Student: The target is a death-on-curing family toxin from a type II toxin-antitoxin system of Opitutae: MEPTWLLRETVLTLHEQSLALFGGLAGIRDEVMLDSALKRPEDLWYYSKPTLPELSASYAFGLAKNHPFFDGNKRIAFLAAVTFLEVNGRRFKGSEVEAILNTLALAAGELDEKGFAAWLEVSSTAPTS
The starting nanobody is: DVQLVESGGGLVQPGGSLRLSCAASGDIPIIYFMGWYRQAPGKQRELVATILLLGYALYADSVKGRFTISRDNAKNTVYLQMNSLRPEDTAVYYCNAFVLRGSGREADYWGQGTLVTVSS

Here is the predicted structure of the unmutated complex.
Amino acid sequence: MEPTWLLRETVLTLHEQSLALFGGLAGIRDEVMLDSALKRPEDLWYYSKPTLPELSASYAFGLAKNHPFFDGNKRIAFLAAVTFLEVNGRRFKGSEVEAILNTLALAAGELDEKGFAAWLEVSSTAPTS
Amino acid sequence: DVQLVESGGGLVQPGGSLRLSCAASGDIPIIYFMGWYRQAPGKQRELVATILLLGYALYADSVKGRFTISRDNAKNTVYLQMNSLRPEDTAVYYCNAFVLRGSGREADYWGQGTLVTVSS
Repeated sequence: MEPTWLLRETVLTLHEQSLALFGGLAGIRDEVMLDSALKRPEDLWYYSKPTLPELSASYAFGLAKNHPFFDGNKRIAFLAAVTFLEVNGRRFKGSEVEAILNTLALAAGELDEKGFAAWLEVSSTAPTS
Repeated sequence: DVQLVESGGGLVQPGGSLRLSCAASGDIPIIYFMGWYRQAPGKQRELVATILLLGYALYADSVKGRFTISRDNAKNTVYLQMNSLRPEDTAVYYCNAFVLRGSGREADYWGQGTLVTVSS
């Protein structure tokens, strides 16, 4: 069934909390790139049968690649991915160290979107019905 | 609408522990995030900890390893276990919730605050 998508305001709130905890310059650098990143998983779902980890990785990839904020793009890429999983009933259980390393690798192009999805799959548990 | 009620504040000696609770009541849809902020006299309000819907938690560096945030979704309640308290933790602690309403609108709610005093 169609998943619950992240609202723009949800992502902005996560980004603000991330900056409050970890620092960085506030603000959206490119609103078009932000909106494109947030639409990317919806487009993927429309044209294929992706898993929740694959949709989650699409959020992370889009945010990391599009760089829509002045600061905190890597961290929001990860937080959006985790939030998407959790609002759809899939609990993230990966370590903070793994999260940092995989997100850095994704942003650097050293880990592709499919590899990030595979990490999210093994680092999370399926929804309970 | 949603009402947040904090409890558990008080006076405690350095090294002591307190457990704060924040219960949400009223017309409660899905609560995406719950968190604790604090404000010491003369200082800006700062985020202490936040917890996502299914338990993923983030902490300010100043409290990492000493404070634990948790939530009970069946009771719409968030907790902050504060251990190894220091005088620097003295502040009014505020509960916050970010929710998704049935209309698709998001809203941000705050409690009244509960005072934590860490002093000899």
Where do they meet?

Tutor: Mostly on target helices, around Thr10 to Phe22 and Phe78 to Val87, and on the loop through Arg91 and Phe92. The nanobody uses all three CDR loops and some framework. Its numbering is sequential, with no antibody scheme. All structures and outcomes here are computed predictions, untested by experiment.

Student: What happens with p.Phe33Ser and p.Tyr56Arg in the nanobody?

Tutor: Predicted binding is greatly reduced. In the starting design, Phe33 in CDR1 rests against target Thr10, Thr13 and Leu14, while Tyr56 in CDR2 covers target Phe78, Val82 and Phe92. The variant has no reliable placement. Losing rings from these largely nonpolar surfaces is a plausible cause, though either mutation could be responsible.

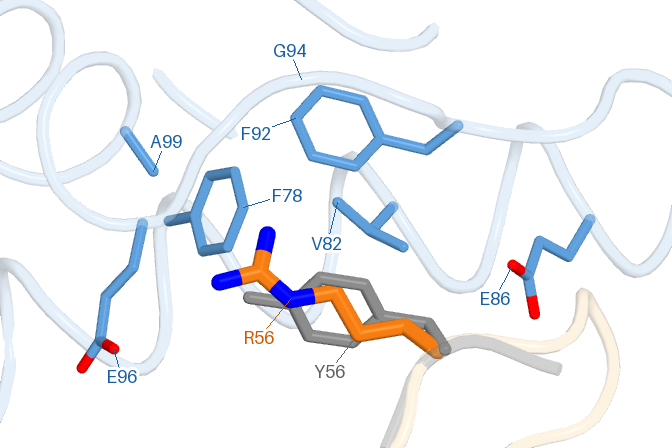
p.Tyr56Arg overlaid on the earlier pose near target Phe78, Val82 and Phe92, with the old side chain gray, the new one orange and target residues blue. Throughout, dashed lines are the polar contacts of just the one model drawn; some don't hold up in repeat predictions, and the text doesn't count them.

Student: How about p.Tyr32Asn with p.Asp108Gly?

Tutor: This variant ranks far higher and becomes the current lead. Tyr32 in CDR1 lies against target Thr10 and Val87, whereas the smaller Asn only grazes them and Thr83. Position 108 in CDR3 has no lasting contact either way. Binder Phe98 also loses target Thr10, and binder Glu106 loses target Leu7. These contacts don't explain the gain, and neither mutation can take sole credit.

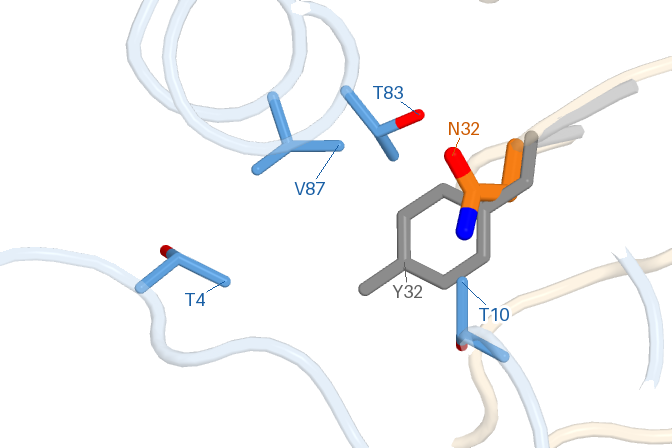
p.Tyr32Asn with target Thr10, Thr83 and Val87.

Student: With those carried forward, what do p.Thr50Ser and p.Tyr56Trp do?

Tutor: Predicted affinity is much lower. Thr50 in CDR2 sits against target Gln17 and hydrogen-bonds to it. Tyr56 covers its hydrophobic patch and has a backbone hydrogen bond with target Glu86. Ser keeps a hydroxyl and Trp is aromatic, yet the variant's position is uncertain. The missing methyl or the bulkier ring may spoil the fit.

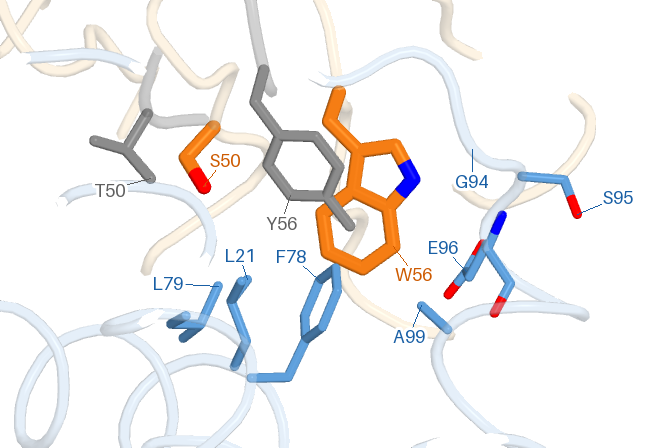
p.Tyr56Trp and p.Thr50Ser with target Leu21, Phe78 and Leu79.

Student: And p.Leu52His with p.Leu54Arg?

Tutor: The pair ranks far below the current lead. In CDR2, Leu52 brushes target Leu14, Val82, Thr83 and Glu86. Leu54 lies along target Glu86, Gly89 and Arg91, with backbone hydrogen bonds to Glu86 and Arg91. No trustworthy complex emerges. His may be too polar for its surroundings, or the new Arg may be repelled by the target's arginines.

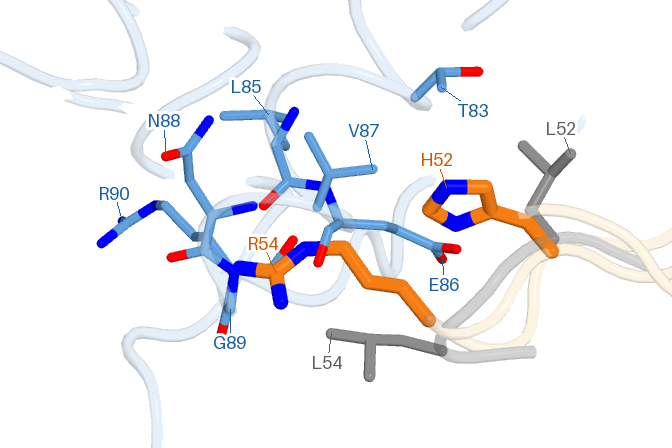
p.Leu54Arg and p.Leu52His overlaid on the earlier pose near target Thr83, Glu86 and Arg90.

Student: What about p.Tyr56Met and p.Phe98Ala?

Tutor: Predicted binding falls sharply. Met replaces the ring over target Phe78, Val82 and Phe92, and Ala removes the CDR3 ring touching target Thr13. With the binding mode unresolved, I can only infer that these smaller side chains cover too little at one or both sites.

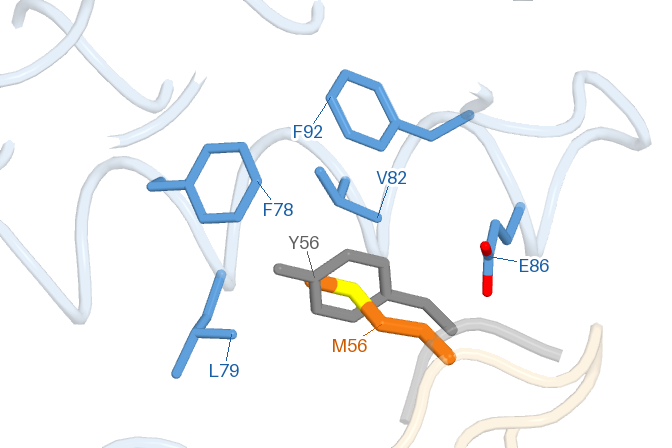
p.Tyr56Met with target Phe78, Val82 and Phe92.

Student: How does p.Leu54Ile fare alone?

Tutor: It ranks far lower. The lead's arrangement against target Glu86, Gly89 and Arg91 gives way to an uncertain one. Ile is as hydrophobic as Leu but branches closer to the backbone. Since that backbone hydrogen-bonds to the target, even this change of shape could disturb it.

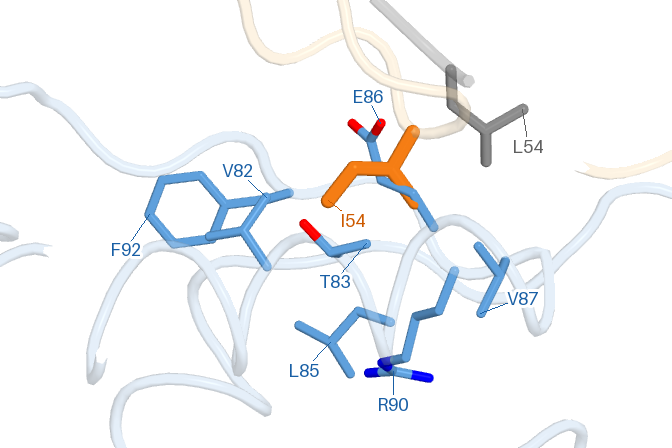
p.Leu54Ile overlaid on the earlier pose near target Glu86, Val87 and Arg90.

Student: Suppose p.Phe33His accompanies p.Tyr56Arg?

Tutor: Predicted affinity drops a long way, and the nanobody cannot be placed dependably. His keeps a ring where Phe33 meets target Thr13 and Leu14, but a more polar one. Arg again brings charge to the target's Phe78 patch. That may be a shared problem in both Arg56 variants, but neither isolates it.

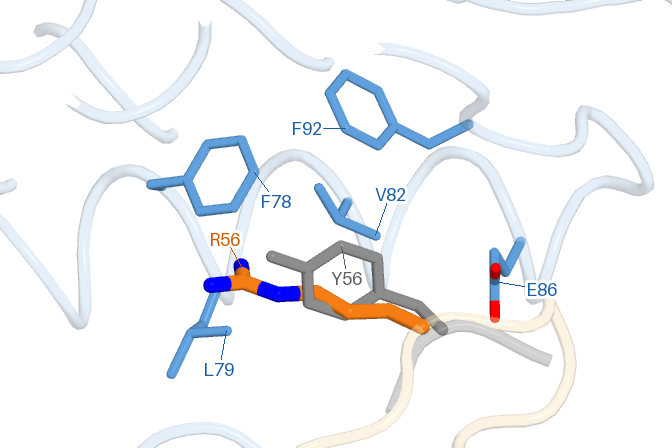
p.Tyr56Arg overlaid on the earlier pose near target Phe78, Val82 and Phe92.

Student: What comes of p.Leu54Glu with p.Leu58Val?

Tutor: Predicted binding is strongly reduced, with no credible docking. Glu at 54 might pair with target Arg91, but it also neighbours the like charge of target Glu86. Val shortens Leu58, which reaches from CDR2 to target Leu21, Phe22 and Leu79. Either change could contribute.

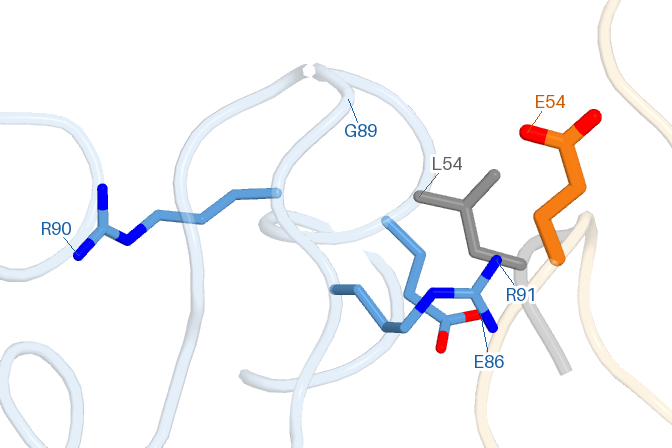
p.Leu54Glu overlaid on the earlier pose near target Glu86, Arg90 and Arg91.

Student: And p.Leu52Glu by itself?

Tutor: This ranks much lower and leaves the complex ill-defined. Leu52 makes only light contact, but its neighbours include target Leu14, Val82 and Glu86. A carboxylate there would probably be partly buried beside another negative charge. Light contact does not mean a position accepts anything.

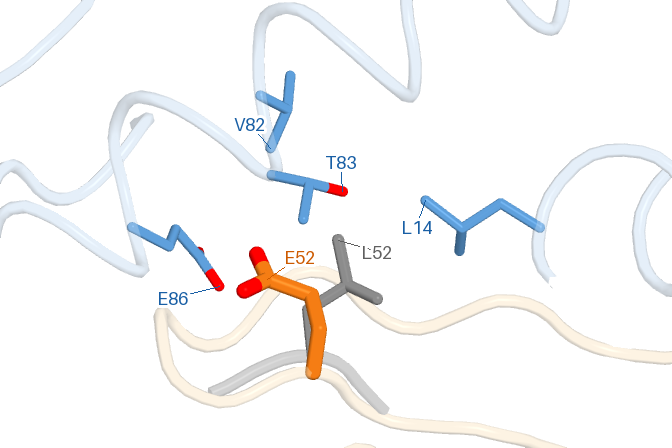
p.Leu52Glu overlaid on the earlier pose near target Leu14, Val82 and Glu86.

Student: What if p.Leu54Ile is paired with p.Leu58Phe?

Tutor: Predicted affinity is far lower, and no clear pose forms. Phe might crowd the space Leu58 fills by target Leu21, Phe22 and Leu79. However, Ile54 alone already gives a large drop, so this says little about Phe58.

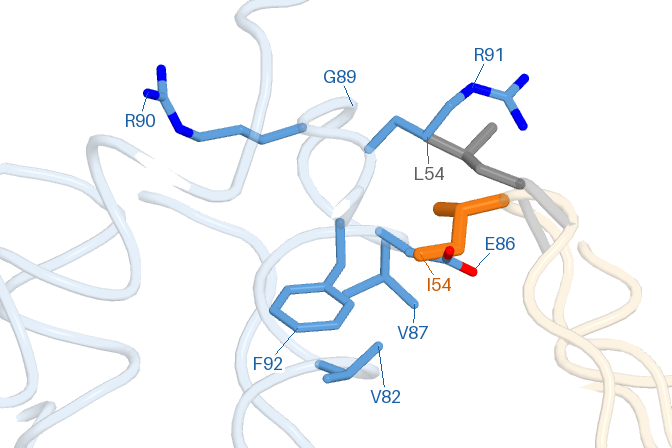
p.Leu54Ile overlaid on the earlier pose near target Glu86, Gly89 and Arg91.

Student: How about just p.Leu58Ile?

Tutor: Predicted binding is much reduced. Ile still meets target Leu21 and Leu79 but loses Phe22, while binder Glu106 gains contact with target Glu9. Leucine's shape seems to suit this hydrophobic spot better, although the contact changes are modest for so large a drop.

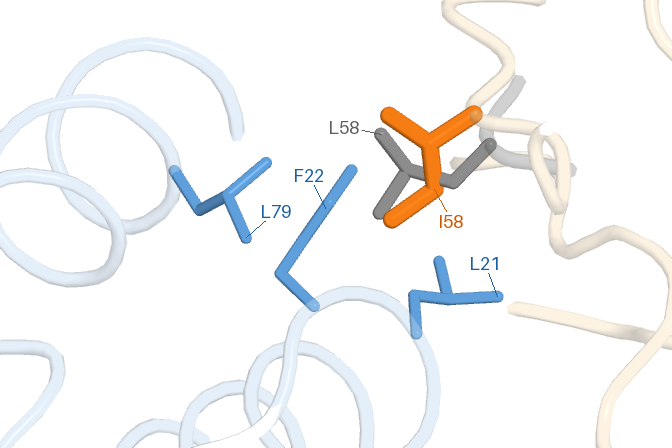
p.Leu58Ile with target Leu21, Phe22 and Leu79.

Student: What does p.Tyr59Met do?

Tutor: Predicted binding is essentially unchanged, so the current lead stays. Both side chains at this CDR2 position only skim target Leu21 and Phe22, which suggests the ring contributes little to the interface.

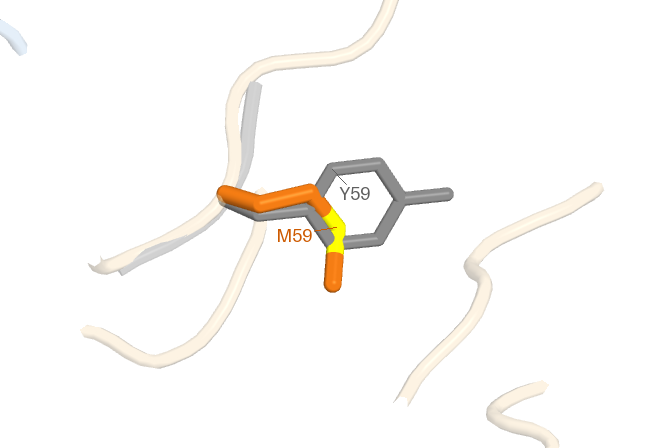
p.Tyr59Met, with no target residue close enough to be drawn.

Student: And p.Leu100Arg?

Tutor: Predicted binding is improved, making this the current lead. Leu100 in CDR3 hardly reaches target Thr4 and Leu7. Arg settles against Leu7 and hydrogen-bonds to the backbone of target Trp5. Its length and polar tip probably let it do both.

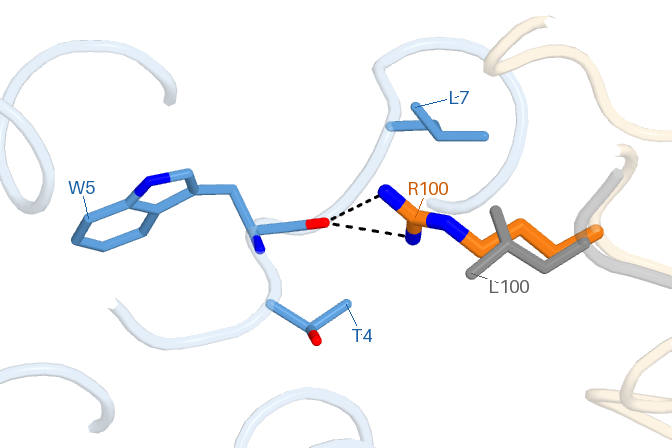
p.Leu100Arg with target Thr4, Trp5 and Leu7.

Student: Keeping Arg100, what follows from p.Pro29Tyr and p.Ile30Leu?

Tutor: The variant ranks higher and takes over as the current lead. Neither CDR1 position has a stable target contact, before or after. Elsewhere, binder Phe33 trades target Thr10 for Gln17, framework Tyr37 gains a hydrogen bond to that Gln17, and binder Leu52 closes onto target Val82. Binder Leu53 loses a backbone hydrogen bond with target Glu86, and binder Arg105 loses a salt bridge with target Glu9. The benefit may be indirect, through loop shape, and can't be assigned to either mutation.

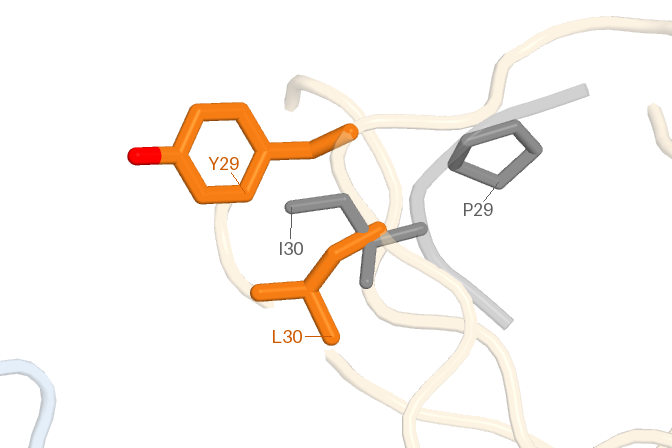
p.Ile30Leu and p.Pro29Tyr, with no target residue close enough to be drawn.

Student: On that lead, what about p.Phe33Leu with p.Leu54Ile?

Tutor: Predicted affinity is much lower. Leu33 keeps target Thr13 and Leu14 but misses Gln17. Ile54 retains the backbone hydrogen bond to target Glu86, but loses the one to Arg91 and the contact with Arg90. That fits the idea that branching disturbs position 54, though Leu33 may share the blame.

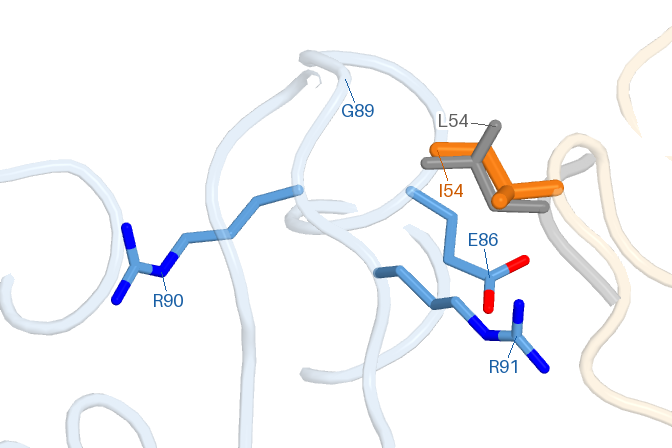
p.Leu54Ile with target Glu86, Gly89, Arg90 and Arg91.

Student: What is the effect of p.Asn96Pro?

Tutor: It ranks far lower. Asn96, at the base of CDR3, just grazes target Gln17, and Pro makes no persistent contact. Binder Tyr37 loses its hydrogen bond to Gln17, binder Thr50 loses its snug fit against that residue, and binder Leu52 leaves target Thr83. Proline restricts the backbone and lacks an amide hydrogen, so it may distort the binding face.

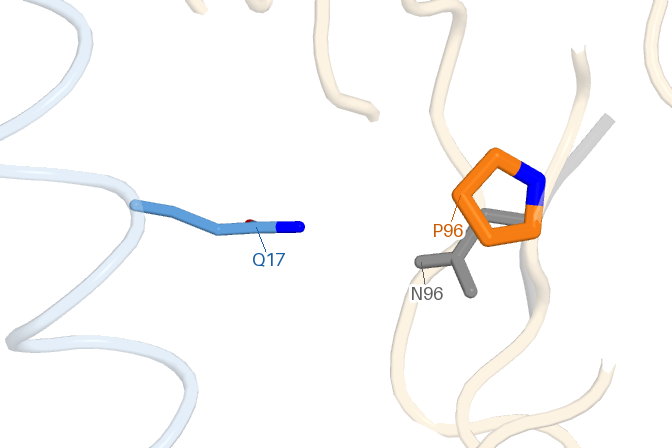
p.Asn96Pro with target Gln17.

Student: And p.Leu52Met with p.Gly104Leu?

Tutor: Predicted binding is about the same, so neither is kept. Met preserves Leu52's contacts with target Val82 and Thr83 and adds Leu79. In CDR3, Gly104 brushes target Leu7, and Leu brushes Glu9 too. Binder Phe33 regains target Thr10, and binder Glu106 gains a backbone hydrogen bond with target Glu9. Extra contacts need not improve the ranking.

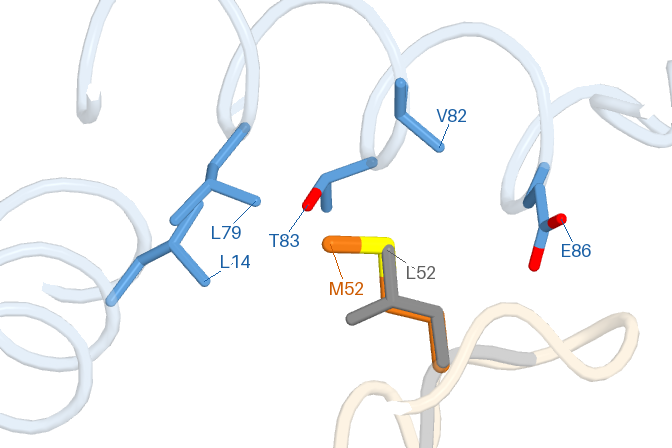
p.Leu52Met with target Leu79, Val82 and Thr83.

Student: Which design is best overall?

Tutor: The one carrying p.Pro29Tyr, p.Ile30Leu, p.Tyr32Asn, p.Leu100Arg and p.Asp108Gly. It ranks far above the start, with a confidently predicted interface: DVQLVESGGGLVQPGGSLRLSCAASGDIYLINFMGWYRQAPGKQRELVATILLLGYALYADSVKGRFTISRDNAKNTVYLQMNSLRPEDTAVYYCNAFVRRGSGREAGYWGQGTLVTVSS

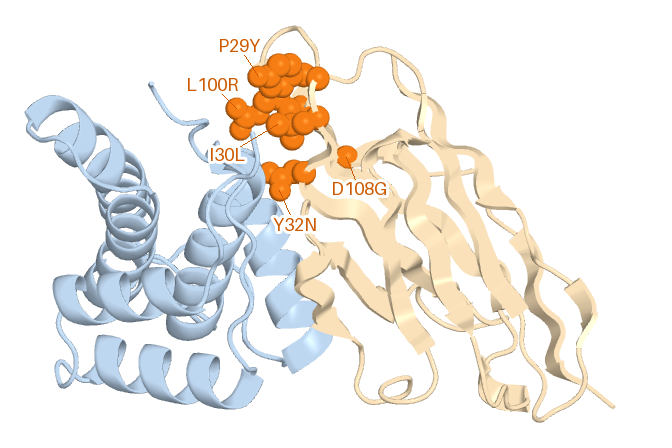
The final complex, with the target pale blue, the binder pale orange and side chains that differ from the start as orange spheres.

Student: So what does this target want from a binder?

Tutor: The predictions favor a closely fitted, mostly hydrophobic CDR2. Keep Leu54 with its backbone bonded to target Glu86 and Arg91, and Leu58 against target Leu21 and Leu79. Position 52 suits a nonpolar side chain, Leu or apparently Met. Tyr56 over target Phe78, Val82 and Phe92, and Phe33 against target Thr13 and Leu14, also look worth keeping, though neither is ever mutated alone.

Around target Gln17, the best model has hydrogen bonds from binder Tyr37 and Thr50, with Leu47 alongside. In CDR3, Phe98 covers target Thr10 and Thr13, and Arg100 is favored for reaching the target's Trp5 backbone. The mutations at binder positions 29, 30, 32 and 108 are supported only as pairs.

The predictions argue against Glu at 52, Pro at 96 and even Ile at 54 or 58, where shape appears to matter as well as hydrophobicity.